# Nanobody variants against Arabidopsis SPH13

The target is S-protein homolog 13 (SPH13) from Arabidopsis thaliana.

Target sequence: GRLELKNEISGVASVRKAKLAVRCWSNEDDLGWNMLKPKQSRIWKFTTMNMWPFQKTEFRCQFRSGFGTTNEDVVTVFSVKDGFRKQCGVGGDECFWVAKRDGFYLRRIVKDGGGDSRKKYVDVLKSKWVWKW

Starting nanobody, with each chain numbered sequentially: QVQLQESGGGLVQAGGSLRLSCAASGFTFMEYIMGWYRQAPGKEREFVAAISTWDSTVYADSVKGRFTISRDNAKNTVYLQMNSLKPEDTAVYYCATISMDYEDWEYKFDHWGQGTQVTVSS

Modelled complex:
């Protein structure tokens, strides 16, 4: 499996406001807090198992932007569950998430038409940035 | 360079209302989470309210339903409307920016003004 988080926060007066703090973990690993600069991605590669007893690969994240956090404090960004995998696109083994100025988005690859529209995706809003003390 | 100036404090009887204002300069106001905290003599700072860049608001439990935070990005001003004031609301009220601290990964008050006194008599 592959998880990509990309910081596309832009259109701000200060680079400081465009930074994204992210902490991600699975059942086995806590990756800790990391800072993503503007246009920077983090990519995690991992083995996914969709067979009992190995059906528990999930990655969860917390986000802290210059504009706030996500509505849900903890966001599931990857799961081997079929309902979740379908959301990430073809095969369901790779998920792409994009932070923008107004919120956090799932980047879903829509069907490739094979024509001049080869690079088709839709960014689906997961959460606007909000602030919680 | 960052400047925050609170105004609108004063003496008011219990049950009364006040509206605090905070004029901001020296930074791009619309990009910042803005908040209010208060401090009574001999007590620690207490969070009161905050407003995000997308107008999402959060309040301390002690002021919910009585206080309303708002912002006017055209005037670089944040407001705190305080209704149904109680003697325990007596404090110096400070306007502040709230920023992410990349050393400990928490939101903290970053810059603040000199404060405005609010006194609520019985």
């Amino acid at each position: 499996g592959r998880l990509e988080l990309k910081n596309e926060i832009s259109g701000v007066a200060s680079v400081r406001k465009a930074k994204l703090a992210v902490r991600c973990w699975s059942n086995e690993d806590d990756l800790g807090w990391n800072m993503l600069k503007p246009k920077q991605s983090r990519i995690w590669k991992f083995t996914t198992m969709n067979m009992w007893p190995f059906q528990k690969t999930e990655f969860r994240c917390q986000f802290r932007s210059g504009f706030g956090t996500t509505n849900e404090d903890v966001v599931t960004v990857f799961s081997v569950k079929d309902g979740f995998r379908k959301q990430c696109g073809v095969g369901g083994d790779e998920c792409f998430w994009v932070a923008k100025r107004d919120g956090f988005y799932l980047r879903r690859i829509v069907k490739d038409g094979g024509g001049d529209s080869r690079k088709k995706y839709v960014d689906v809003l997961k959460s606007k940035w909000v602030w919680k003390w | 360079q960052v400047q925050l100036q609170e105004s609108g404090g004063g003496l008011v009887q219990a049950g009364g209302s006040l509206r605090l204002s905070c004029a901001a300069s020296g930074f791009t106001f619309m990009e910042y989470i803005m908040g209010w905290y208060r401090q009574a003599p001999g007590k620690e700072r207490e969070f009161v309210a905050a407003i995000s860049t997308w107008d999402s608001t959060v309040y301390a439990d002690s002021v919910k339903g009585r206080f309303t935070i708002s912002r006017d990005n055209a005037k670089n001003t944040v407001y705190l409307q305080m209704n149904s004031l109680k003697p325990e609301d007596t404090a110096v009220y400070y306007c502040a920016t709230i920023s992410m601290d990349y050393e400990d990964w928490e939101y903290k008050f970053d810059h603040w003004g000199q404060g405005t006194q609010v006194t609520v008599s019985s």

Every structure and outcome here is a computer prediction, with nothing measured in the lab.

Candidate 1. The binder receives Met100→Val and Tyr102→Trp in its CDR3 loop. Met100 rests against target Arg64, and Tyr102 against target Lys19, Ala21 and Met35. Computed binding holds level, so the starting design remains the current lead. Val100 only grazes target Arg16 and Ser65, while Trp102 trades target Met35 for Leu20. Small gains and losses may cancel.

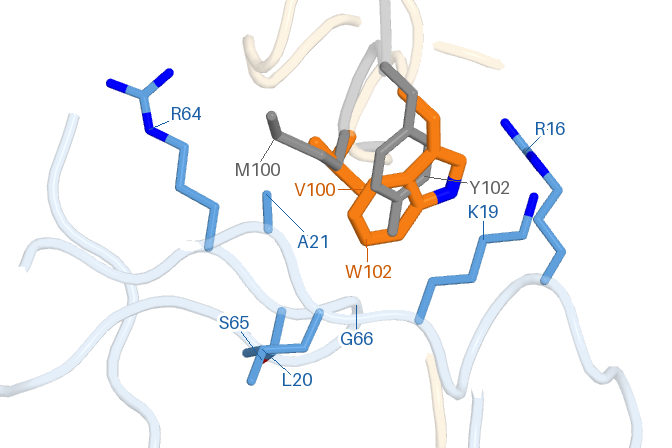
Met100→Val and Tyr102→Trp, with old side chains gray, new ones orange, and target residues including Lys19, Ala21 and Arg64 blue. Each close-up shows one of several predicted models, with close polar atoms joined by dashes; the text follows the consensus of the predictions, so the two can differ.

Candidate 2. Tyr32→Asn in CDR1 accompanies Ile98→Tyr in CDR3, replacing side chains that touch target Lys17 and Trp131, respectively. Computed binding goes down sharply, and both mutations are dropped. The binder cannot be placed reliably, so no new contacts explain the fall or show which mutation causes it.

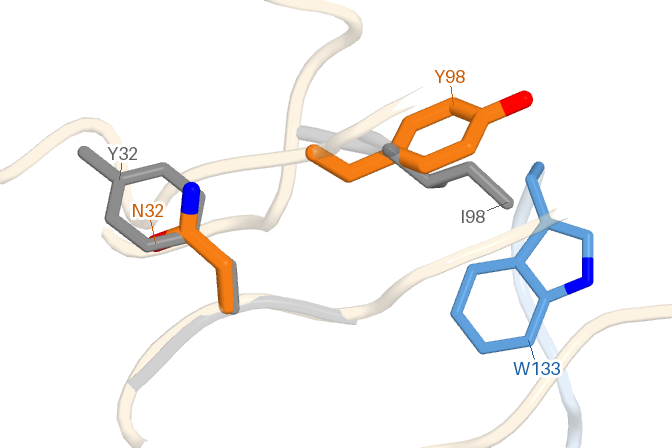
Tyr32→Asn and Ile98→Tyr with target Trp133, the earlier binder superimposed on the candidate.

Candidate 3. Met100→Leu alone changes the side chain lying against target Arg64. Computed binding barely moves, and the current lead stands. Leu100 keeps that contact, and its backbone hydrogen-bonds to target Arg16. One medium-sized nonpolar residue seems to substitute for another.

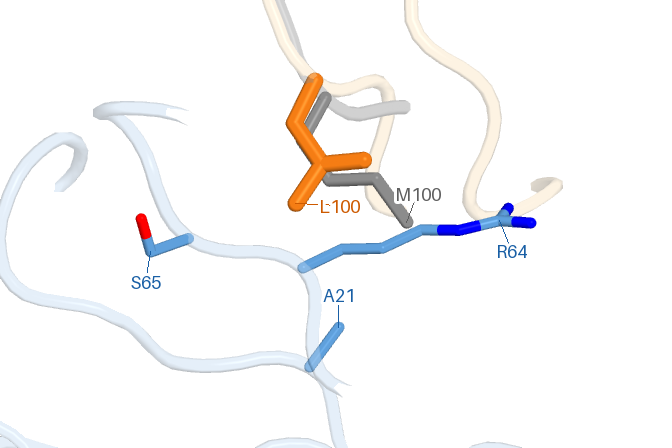
Met100→Leu beside target Ala21, Arg64 and Ser65.

Candidate 4. Trp54→Asn removes a CDR2 ring that touches target Asp102 and Trp129, while Met100→Phe alters the neighbour of target Arg64. Computed binding goes up, making this the current lead. Asn54 hydrogen-bonds to the backbone of target Trp129, and Phe100 reaches target Ala21 as well as Arg64. The new bond, the broader ring surface at position 100, or both could be responsible.

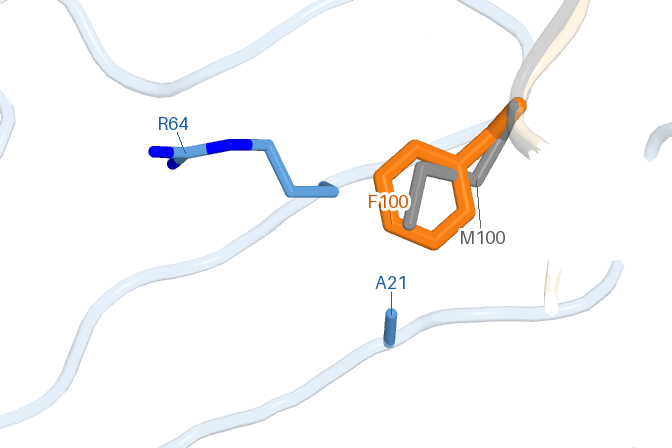
Met100→Phe beside target Ala21 and Arg64.

Candidate 5. Glu31→Tyr in CDR1 is paired with Ala50→Tyr in CDR2. Glu31 touches target Val12 and Phe67, hydrogen-bonds with Ala13 and Lys17, and forms a salt bridge with Arg101. Binder Ala50 just brushes target Trp131. Computed binding drops steeply, and the pair is discarded. There is no trustworthy pose to inspect, though lost glutamate contacts or crowding by either ring are plausible causes.

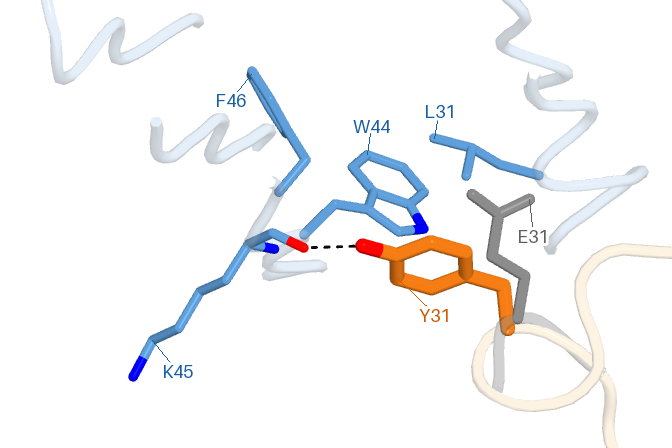
Glu31→Tyr with target Leu31, Trp44, Lys45 and Phe46, the earlier binder superimposed on the candidate.

Candidate 6. Glu31→Trp replaces the same well-connected glutamate, and Ser99→Trp replaces a CDR3 serine in light contact with target Arg16. The result is a large fall in computed binding, leaving the current lead in place. The binder's position is uncertain. These bulky rings may suit their polar surroundings poorly, but their effects cannot be separated.

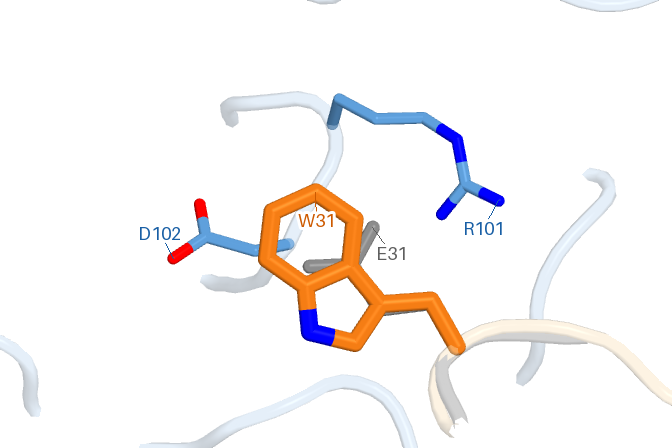
Glu31→Trp with target Arg101 and Asp102, the earlier binder superimposed on the candidate.

Candidate 7. Ser52→Arg changes a CDR2 residue that skims target Trp131, and Phe100→Met removes the ring lying on target Ala21 and Arg64. Computed binding goes far down, so neither is kept. No dependable pose emerges. Since the starting design accommodates Met100, it is unsafe to blame methionine alone.

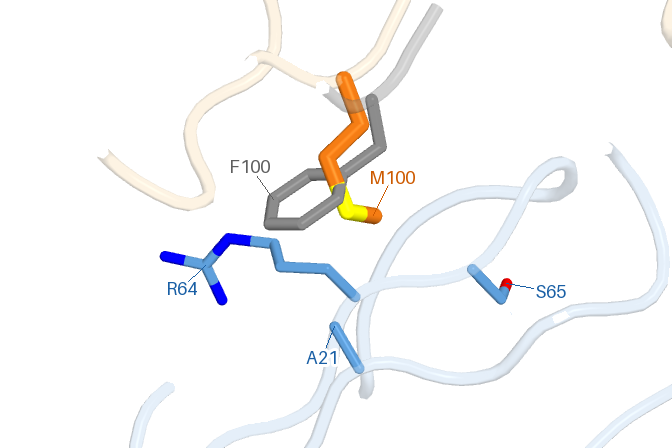
Phe100→Met with target Ala21, Arg64 and Ser65.

Candidate 8. Phe100→Met now comes with Asn54→Lys, which replaces the side chain bonded to the backbone of target Trp129. Computed binding falls heavily, and the current lead is unchanged. The modelled contacts are too uncertain to interpret. Sharing this result with candidate 7 suggests that Phe100 matters, but both candidates also add positive charge against a site rich in arginine and lysine.

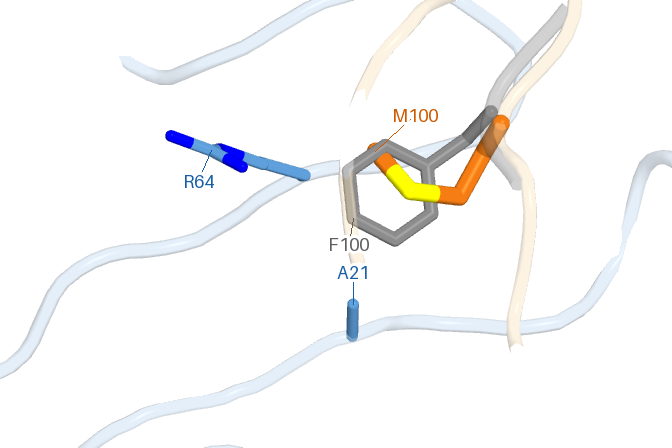
Phe100→Met with target Ala21 and Arg64.

Candidate 9. Met30→Asp in CDR1 and Ser99→Asp in CDR3 replace residues that scarcely reach target Arg101 and Arg16, respectively. Computed binding goes up, and both mutations enter the current lead. Asp30 forms a salt bridge with target Arg101, and Asp99 with target Arg16 and Lys17. Turning marginal contacts into pairs of opposite charges probably explains the gain, though each aspartate's share is unknown.

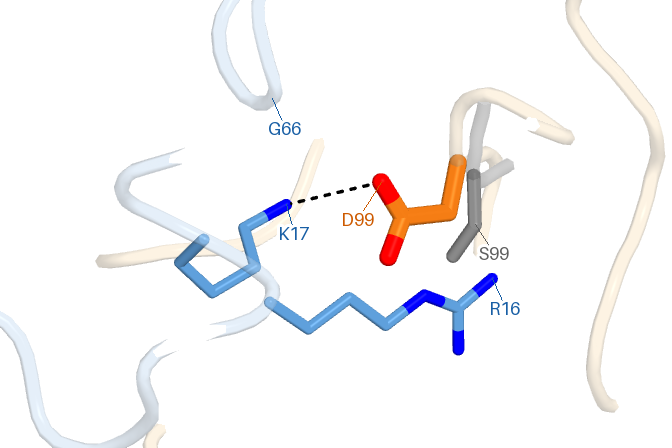
Ser99→Asp beside target Arg16, Lys17 and Gly66.

Candidate 10. Ser56→Arg lengthens a CDR2 side chain that lightly touches target Val130 and Trp131. Computed binding stays about the same, so serine is retained. Arg56 leans on target Val130, but binder Tyr32, Ile33 and Ala50 lose contacts elsewhere, perhaps offsetting any benefit.

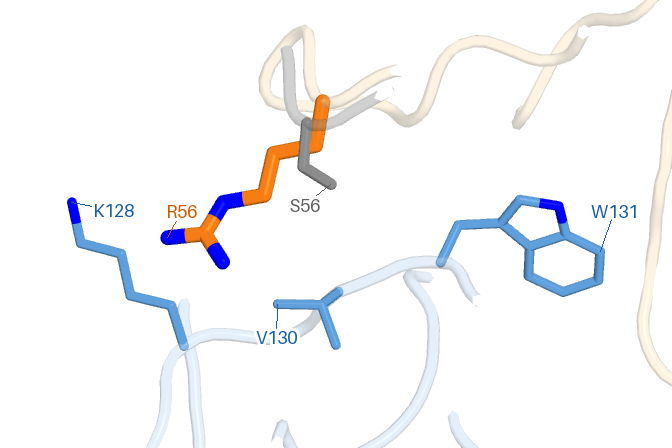
Ser56→Arg beside target Lys128, Val130 and Trp131.

Candidate 11. Glu31→Leu is the only mutation. In the current lead, the glutamate lies against target Val12, Ala13, Lys17 and Phe67, and its side chain hydrogen-bonds to the Ala13 backbone. Computed binding goes down, and Glu31 stays. Leucine preserves much of the packing and the bond from its own backbone to target Lys17, but loses the bond to Ala13, and some contacts elsewhere also disappear. This suggests that the position needs glutamate's carboxylate as well as its bulk.

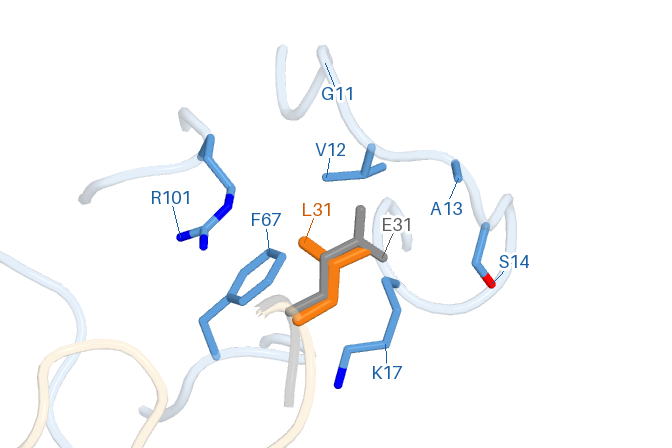
Glu31→Leu among target Val12, Ala13, Lys17, Phe67 and Arg101.

Candidate 12. Ser56→Phe replaces the serine at the edge of target Val130 and Trp131. Computed binding rises, and this candidate becomes the current lead. Phe56 settles against target Val130 with no contacts lost elsewhere. Arginine reaches the same valine without a gain, so an uncharged, nonpolar ring is probably the better partner for it.

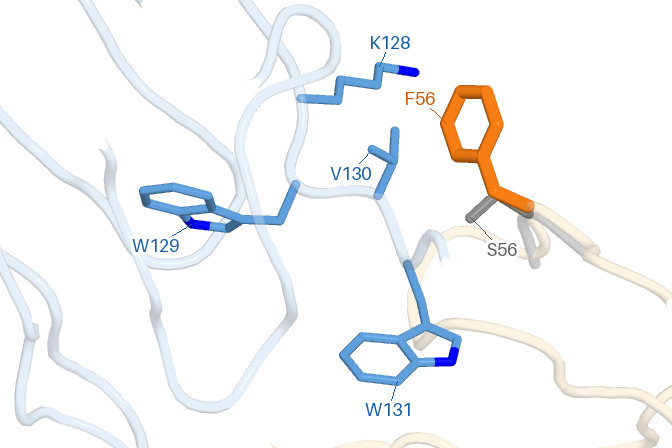
Ser56→Phe beside target Lys128, Trp129, Val130 and Trp131.

Candidate 13. Asn54→Met is combined with Tyr107→Leu in CDR3. Asn54 bonds to the backbone of target Trp129, while Tyr107 nestles against target Arg64, Gly68, Thr69 and Trp131 and hydrogen-bonds to the backbones of Ser65 and Gly68. Computed binding goes down a long way, and both mutations are set aside. Without a reliable pose, loss of the broad tyrosine ring is only a possible explanation.

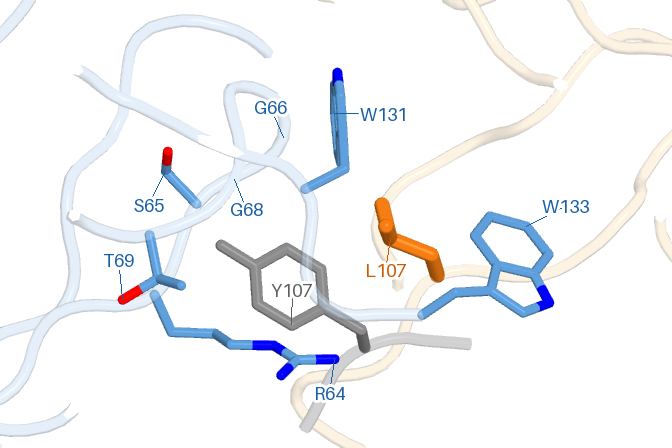
Tyr107→Leu with target Arg64, Ser65, Gly68, Thr69 and Trp131.

Candidate 14. Asn54→Ile and Tyr107→Trp replace the same two partners of the target backbone. Computed binding is essentially unchanged, and the current lead is kept. Ile54 touches target Lys128, and Trp107 covers target Arg64, Gly68, Trp131 and Trp133. Both positions lose their hydrogen bonds, so new packing may compensate. Set beside candidate 13, this hints that a large aromatic ring matters at 107, although position 54 differs too.

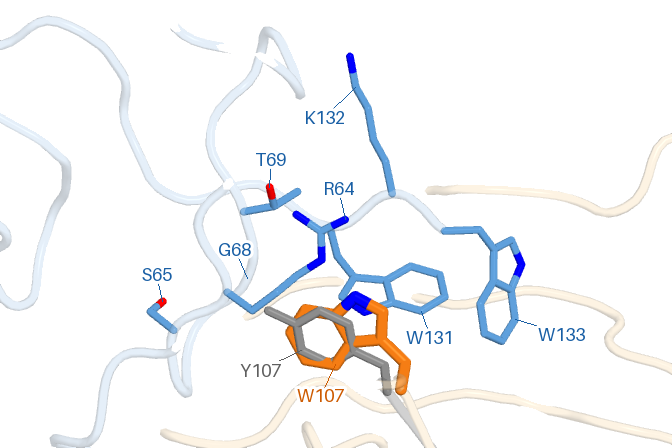
Tyr107→Trp with target Arg64, Gly68, Trp131 and Trp133.

Candidate 12 ranks best overall, carrying Met30→Asp, Trp54→Asn, Ser56→Phe, Ser99→Asp and Met100→Phe. Its computed binding is far above that of the starting design, and its interface is predicted with confidence.

Final sequence: QVQLQESGGGLVQAGGSLRLSCAASGFTFDEYIMGWYRQAPGKEREFVAAISTNDFTVYADSVKGRFTISRDNAKNTVYLQMNSLKPEDTAVYYCATIDFDYEDWEYKFDHWGQGTQVTVSS

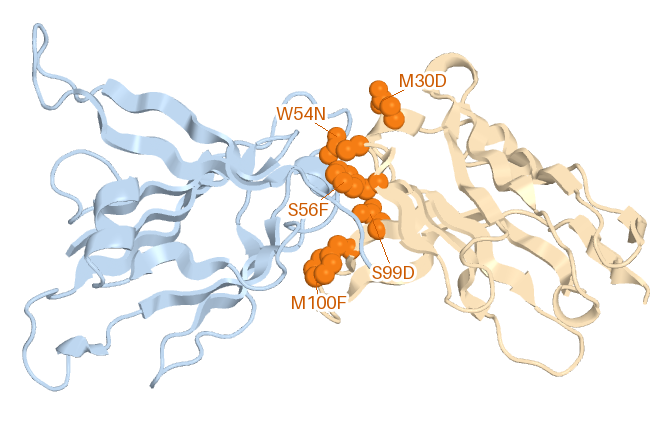
The whole final complex, with the target pale blue, the binder pale orange, and side chains that differ from the start as orange spheres.

Against SPH13, the predictions favor acidic residues at binder positions 30, 31 and 99, facing target Arg101 and Lys17. Glu31 has the most direct support, since the aspartates arrive together. They also favor aromatic packing: binder Phe56 on target Val130 and, less certainly, Phe100 on target Ala21 and Arg64, and tyrosine or tryptophan at 107 between target Arg64 and Trp131. Binder Asn54 offers a hydrogen bond to the target backbone, though isoleucine is tolerated alongside Trp107. Binder Tyr102 and Trp105 cover target Ala21 and Met35, and binder Ile33 and Ile98 meet target Trp131, but none of these is varied alone.

The predictions argue against hydrophobic replacements for binder Glu31. From paired mutations only, they also caution against large side chains at binder positions 50, 52 and 99, tyrosine at 98, lysine at 54, and removing the rings at 32, 100 or 107.